User: The target is a hydrocarbon binding protein from Liquorilactobacillus, or possibly one domain of it: MDVKLFHELLNNNEHTTLFGYALIRDALLPDLIGDNANILYWSGKKLAREFLLTTETDLPLFFKQANWGDLKKIKNDKKQQIFKLDGAIVTQRIKRTPKADFLLEAGFIAETIQNQRGFISETIIKDIDKRKNAVTFLNQLDPNDPIDPNLVPEQEPFHLTDTPQEESEKD
The starting design is a 70-residue minibinder: SRKEELKKEVQKEGQRFLENIKKFGIRLTPLRIKRTLNVIYEKLKDKYPKEDIEEFLKELEPELEEIRKQ

Predicted starting complex, target first:
């Protein structure tokens, strides 16, 4: 996949609707994958190898740009990190889809952290809070399991800030 | 029986994990096994008693570890 084509979408002020996003994420994808939902976790890892984020602040920014929600790191440890995900899209998905998964996000987080920290990293969905409409991810690193050089992405870093349209002279 | 259905579901999820690992060319690691057991538990916890799920996860874990050691 040529991720350079996606840079133009970052600079585009066109908007998709929540309906359009939900059709793909919560209707089409579950139908295509059936009861094999965990394939989304591995697909999220694949996306993170293609959309390579090298800066720690890029992860929340990517989530915002992709309309995956508002991601915030709430605990940082050398072996563990805890992320909270909320925002309008997360609220809508939790309220409308009783079995909403966040495996794509979990996989993307895990691979991004793995690439940034240099150790095998996996993420679980610790909690989906239906009262607060928030998701908690637990990312765990294995400091005894450094990444295999063959797993290092060959992709160029995906720069979210190369063309900051929101800070232009008129917008 | 309902417990036999649960055992079949746990075995199915274990096999699906192995198939996904092969499809994506992913190495088995202790952390990935730990994660997979958690994922299976979370998938089944609203349908079956915790103790029954944990019984079959305890059977699955050594099978995955044996494959990992190869």
Where do they meet?

Advisor: The binder's first helix lies against the target's D35 and N36 in a loop, and I39 and W42 in a helix. Its second helix reaches target Y41 and the strand from S121 to I124, and the binder loop between them approaches target D145. All structures and outcomes here are computed predictions of the interface, with no measurement behind them.

User: What does F17->N do in the binder's first helix?

Advisor: The variant is far less likely to bind, by the model. F17 rests against target W42, whereas with asparagine the binder has no reliable placement. A small polar amide is probably a poor substitute for a ring beside tryptophan, at least in this design.

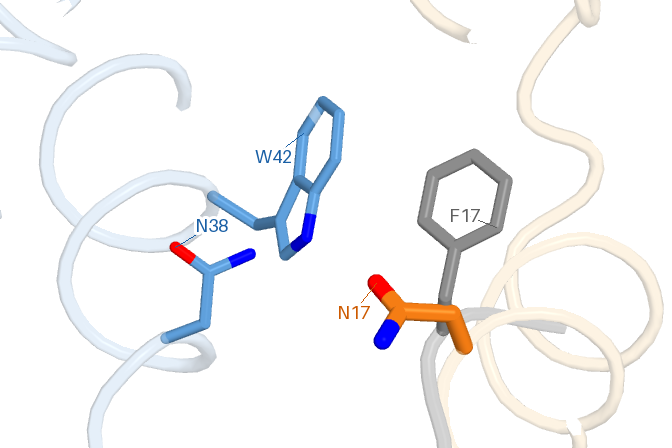
F17->N near target N38 and W42, with the variant laid onto the earlier design's pose, the old side chain gray, the new one orange and target residues blue. Throughout, dashed lines are the polar contacts of just the one model drawn; the text goes by what most predictions agree on, which may be fewer bonds.

User: And I21->M, one turn along?

Advisor: Predicted affinity rises, and this variant becomes the incumbent. Both side chains touch target W42, but flexible, unbranched methionine may fit the indole ring more closely. In the binder's loop, T29 also gains contact with target I120.

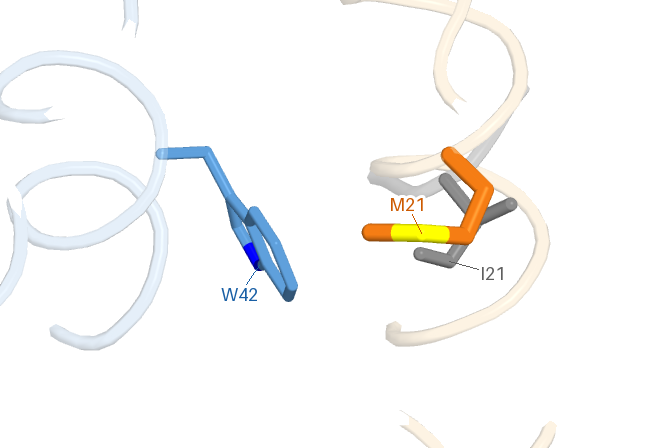
I21->M beside target W42.

User: What about R35->Y in the second helix?

Advisor: It is a poorer predicted binder. R35 lies along target Y41 and I124 and hydrogen-bonds to target N38 and the T123 backbone. Tyrosine spreads over target Y41, W42, E122, T123 and I124 but makes neither bond, suggesting that broad contact cannot replace arginine's polar tip.

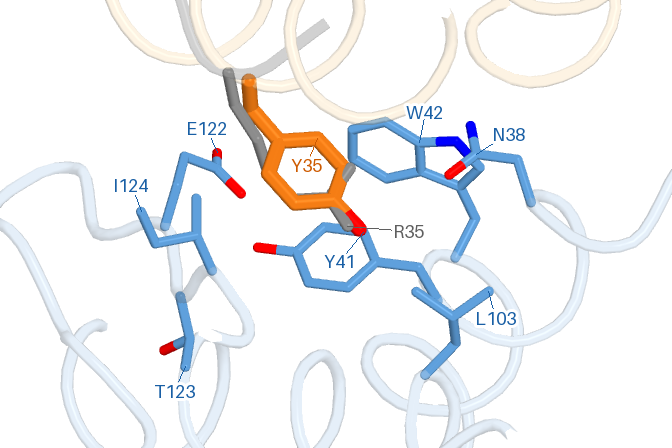
R35->Y among target N38, Y41, W42, E122, T123 and I124.

User: How does its neighbour K34->Y fare?

Advisor: This variant is inferior by the score. K34 only grazes target Q140, and tyrosine merely brushes Q140 and I124. Such faint contacts do not explain the decline.

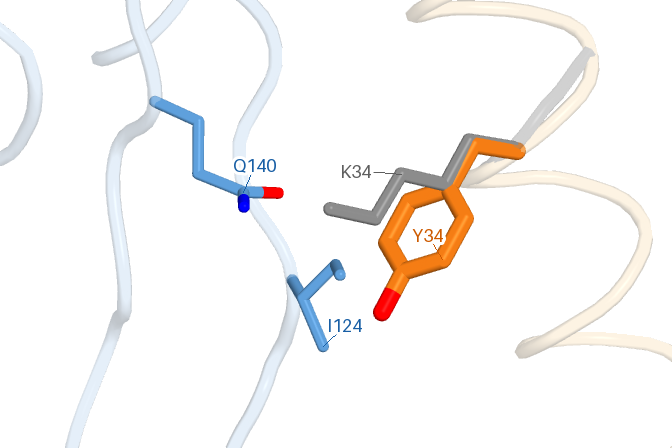
K34->Y near target I124 and Q140.

User: Back in the first helix, what happens with N20->S?

Advisor: The variant is expected to be a weaker binder. Asparagine and serine both touch target W42. The shorter serine may cover less of it, though the contacts show no clear difference.

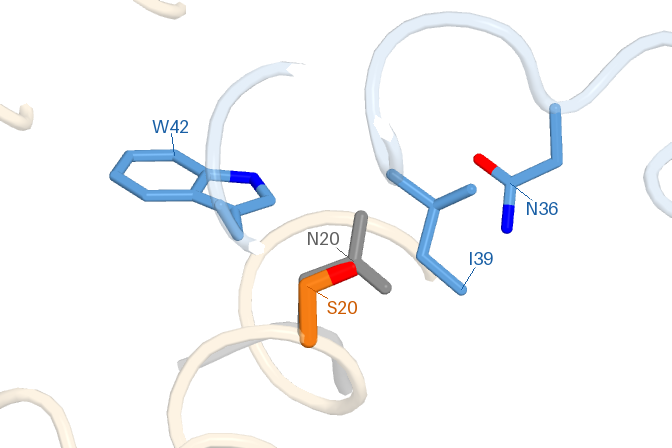
N20->S near target N36, I39 and W42.

User: What does R35->P do?

Advisor: Predicted affinity falls sharply, and the model finds no convincing arrangement for the complex. Proline cannot supply arginine's hydrogen bonds to target N38 and T123. It also lacks a backbone NH, so it may distort the second helix.

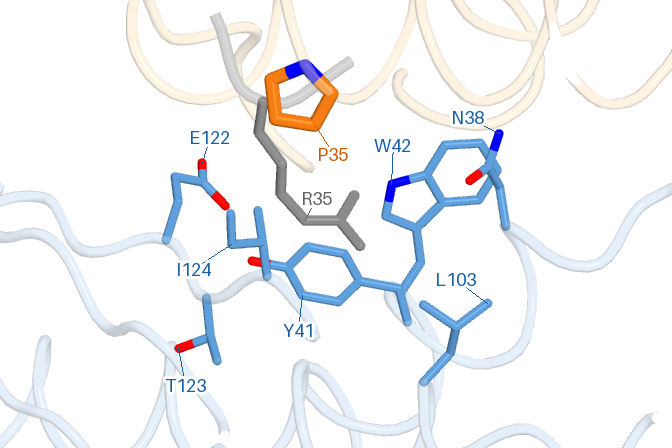
R35->P among target N38, Y41, W42, E122, T123 and I124.

User: And N38->Y, at the binder's own position 38?

Advisor: This is a much better predicted binder, and it takes over as incumbent. The asparagine hardly reaches target I124, while tyrosine settles against it. Covering that hydrophobic strand residue with a larger, less polar side chain is a plausible source of the gain.

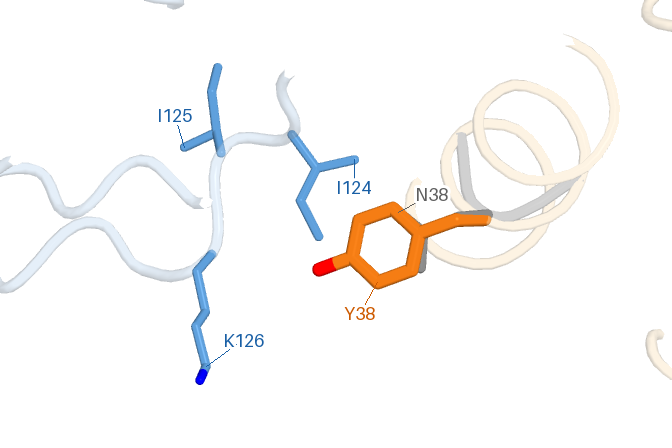
Binder N38->Y beside target I124, I125 and K126.

User: What does F17->N do with Y38 in place?

Advisor: The variant is about as likely to bind as the incumbent, by the model, and is not kept. Position 17 trades contact with target W42 for a hydrogen bond to target N38. Binder N20 likewise leaves W42 and bonds to target N36, while binder K12 loses its salt bridge to target D35. The new bonds may offset the losses here.

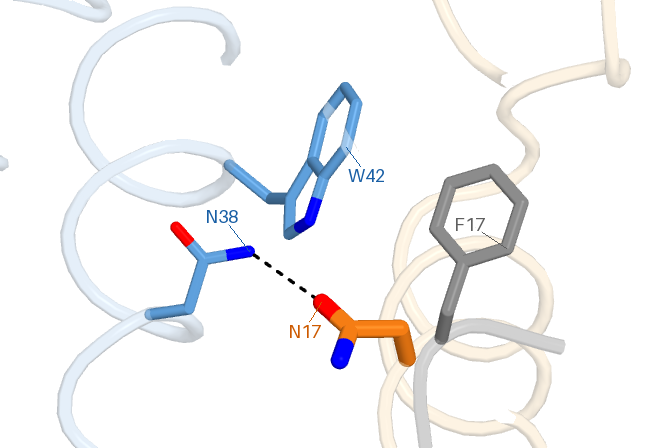
F17->N near target N38 and W42.

User: And R35->Y on this incumbent?

Advisor: It is less likely to bind, by the model. Tyrosine keeps arginine's contacts with target Y41 and I124, adds W42 and E122, and hydrogen-bonds to target N38. The bond to the target's T123 backbone disappears again, which suggests that this particular bond matters.

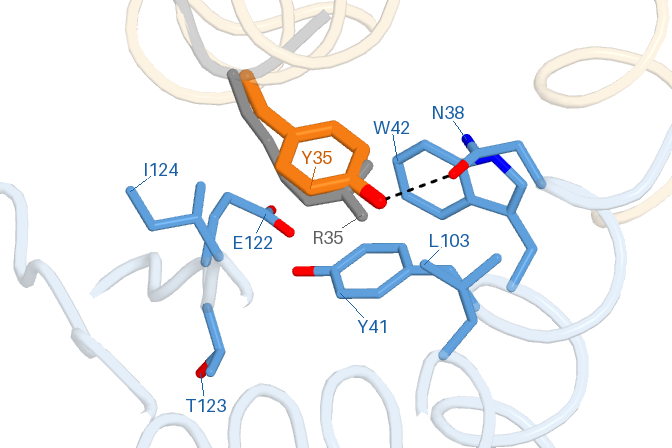
R35->Y among target N38, Y41, W42, E122, T123 and I124.

User: What comes of T36->V in the second helix?

Advisor: The variant is far inferior by the score. Neither residue makes lasting contact with the target, so the contacts offer no explanation. Valine is similar in shape to threonine, and the missing hydroxyl might matter within the binder itself.

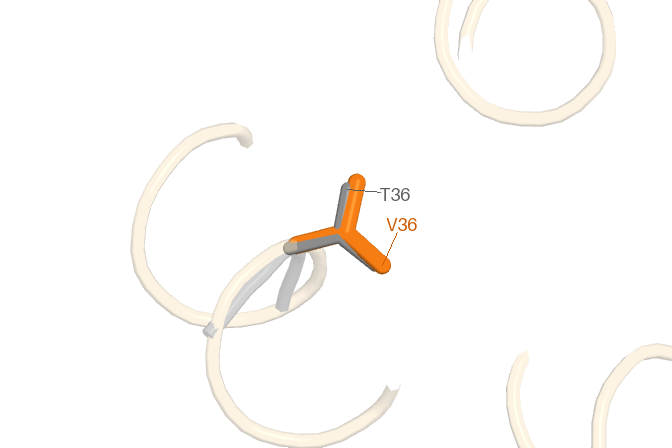
T36->V, with no target residue close enough to be drawn.

User: How about V39->A, a turn further on?

Advisor: It is expected to be a stronger binder and becomes the incumbent. Both residues only skim target N38. Elsewhere, binder N20 gains contact with target I39 and binder R32 bonds to target Q114, while binder R35 leaves target I124. Alanine is small and favors helices, so it may let the binder seat itself better.

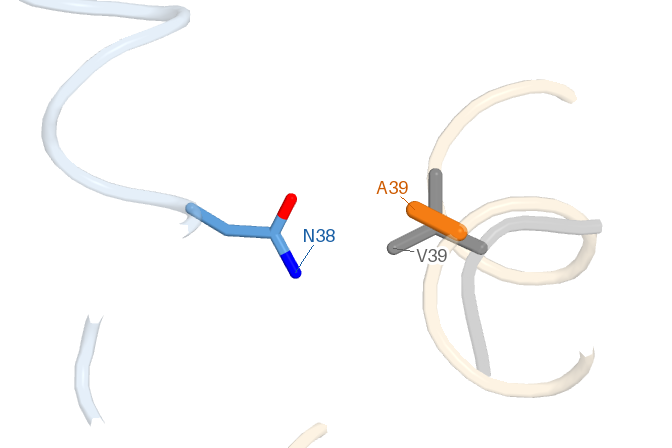
V39->A near target N38.

User: With A39 present, what does R35->Y give?

Advisor: A much poorer predicted binder. Arginine now lies against target Y41 and E122 and still bonds to the T123 backbone. Tyrosine gives up that bond, and once more a bond to target N38 and added contact with W42 and I124 do not appear to compensate. Binder N20 also loses target I39, and binder R32 loses W42.

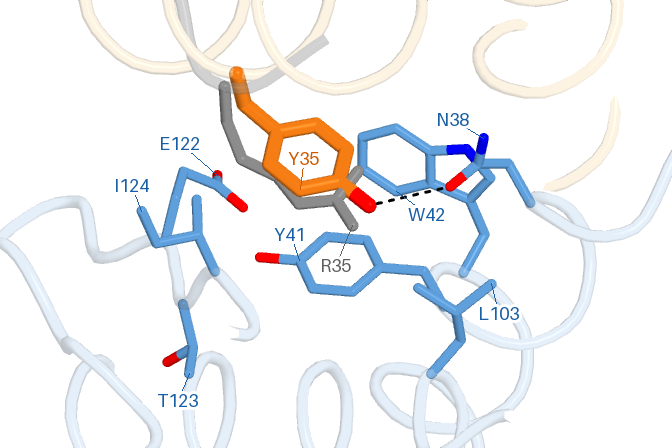
R35->Y among target N38, Y41, W42, E122, T123 and I124.

User: And F17->N in the same setting?

Advisor: Predicted affinity falls. Asparagine again exchanges target W42 for a hydrogen bond to target N38. Binder N20 and R32 also lose W42, and binder K23 loses target I39, though binder K43 gains a salt bridge to target D35. The cost of removing the ring seems to depend on the rest of the binder, but removing it brings no gain in any of these settings.

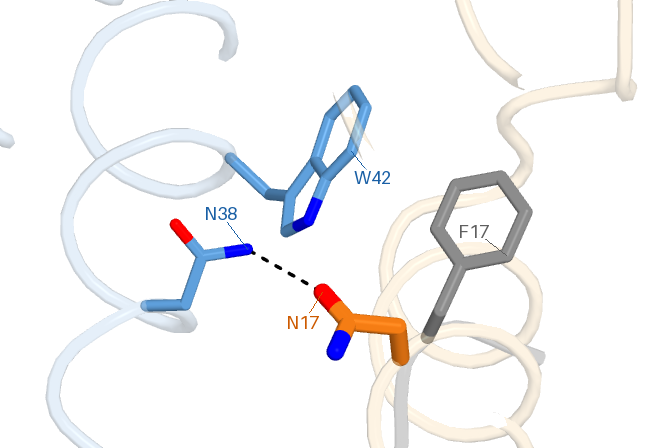
F17->N near target N38 and W42.

User: What about R35->V?

Advisor: The variant is expected to be a far weaker binder. Valine touches target E122 and I124 but loses Y41 and the bond to the T123 backbone, and binder L31 loses contact with target D142. Like tyrosine and proline, valine lacks the long, positively charged side chain that this position appears to need.

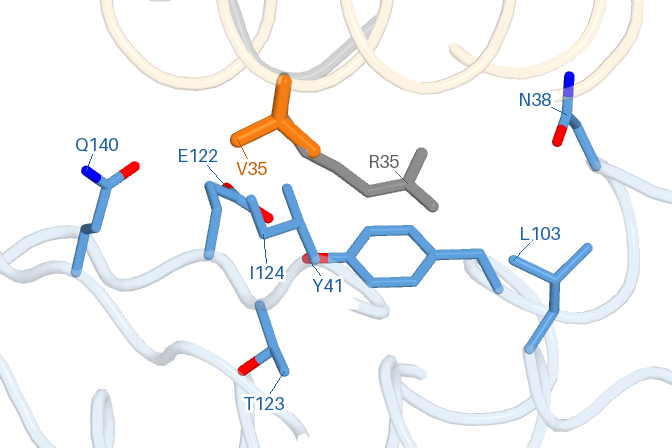
R35->V among target N38, Y41, E122, T123, I124 and Q140.

User: What does R32->A do, also in the second helix?

Advisor: It is superior by the score, so the mutation is carried forward. R32 touches target W42, hydrogen-bonds to Q114 and forms a salt bridge with E122, but it also sits near the target's positively charged K45. Alanine barely reaches W42 and E122, and binder F24 gains a backbone hydrogen bond to target R49. Relief from repulsion or crowding may outweigh the lost bonds.

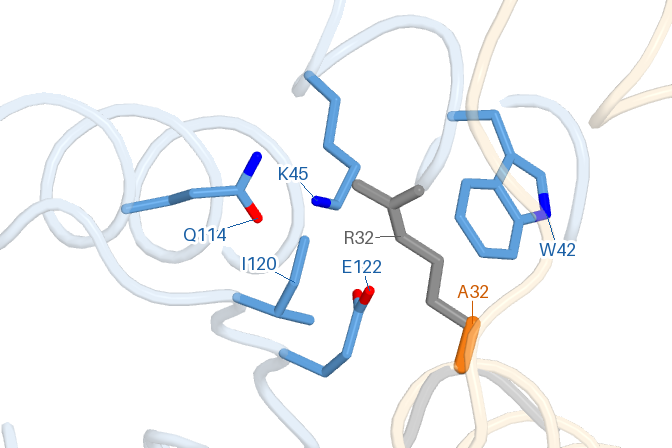
R32->A near target W42, K45, Q114, I120 and E122.

User: And the binder's Y38->L?

Advisor: Predicted affinity is essentially unchanged, and tyrosine stays. Y38 rests on target I124 and hydrogen-bonds to the I125 backbone, whereas leucine only grazes I124. That bond therefore seems dispensable. Both residues are more hydrophobic than the original asparagine, which may be what counts, though leucine's faint contact leaves this uncertain.

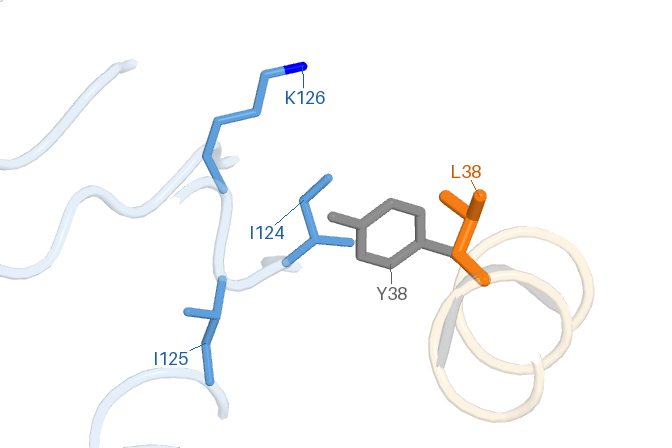
Y38->L beside target I124, I125 and K126.

User: What happens with R16->Q in the first helix?

Advisor: The variant is level with the incumbent by the score and is not adopted. R16 touches target D35 and N36, with a salt bridge to D35 and a hydrogen bond to its backbone. Glutamine keeps only the N36 contact, while binder N20 gains a bond to N36. The salt bridge may contribute little, or the new bond may make up for it.

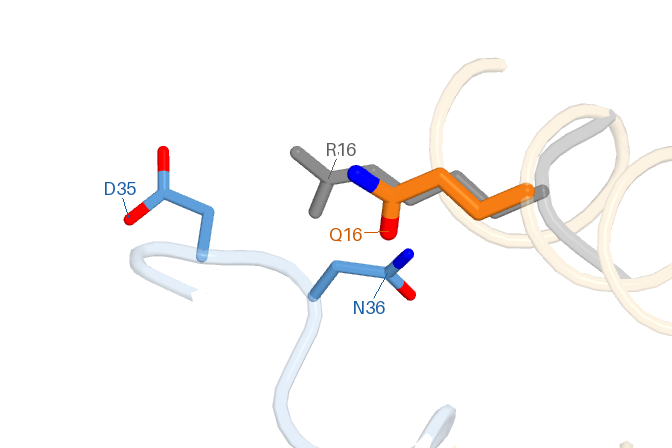
R16->Q near target D35 and N36.

User: Which design comes out best overall?

Advisor: The one carrying I21->M/R32->A/N38->Y/V39->A. It is a far better predicted binder than the start, and its interface is modelled with confidence. Its sequence is: SRKEELKKEVQKEGQRFLENMKKFGIRLTPLAIKRTLYAIYEKLKDKYPKEDIEEFLKELEPELEEIRKQ

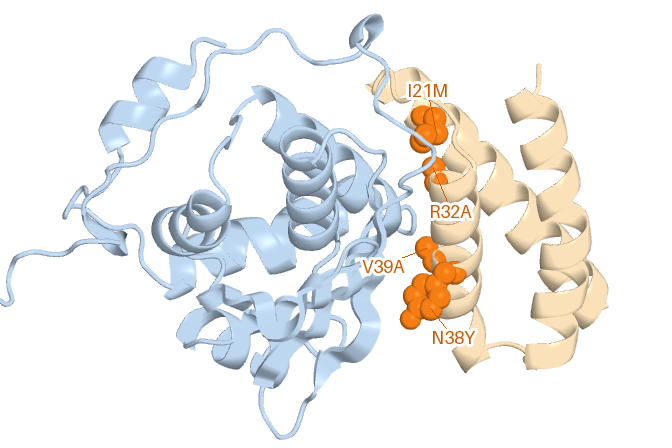
The final complex, with the target pale blue, the binder pale orange and the side chains that differ from the start as orange spheres.

User: So what does this target want from a binder?

Advisor: The predictions favor hydrophobic cover around target W42, supplied by binder F17, M21, F24 and I26, with asparagine preferred to serine at 20. Along the target's strand, they favor arginine at binder position 35, bonding to the T123 backbone, and a sizeable hydrophobic residue at 38 facing target I124, where tyrosine and leucine do about equally well. Binder L31 also lies against target I120 to E122, Q140 and L141, although its role, like those of F24 and I26, is untested by mutation.

Alanine is favored over arginine at binder position 32, near target K45, and over valine at 39. Binder K12 and R16 pair with target D35, and binder R27 with target D145, but position 16 tolerates glutamine.

The predictions argue against tyrosine, valine or proline at binder position 35 and, depending on the setting, asparagine at 17. They also disfavor tyrosine at 34 and valine at 36, even though those positions have little or no contact with the target.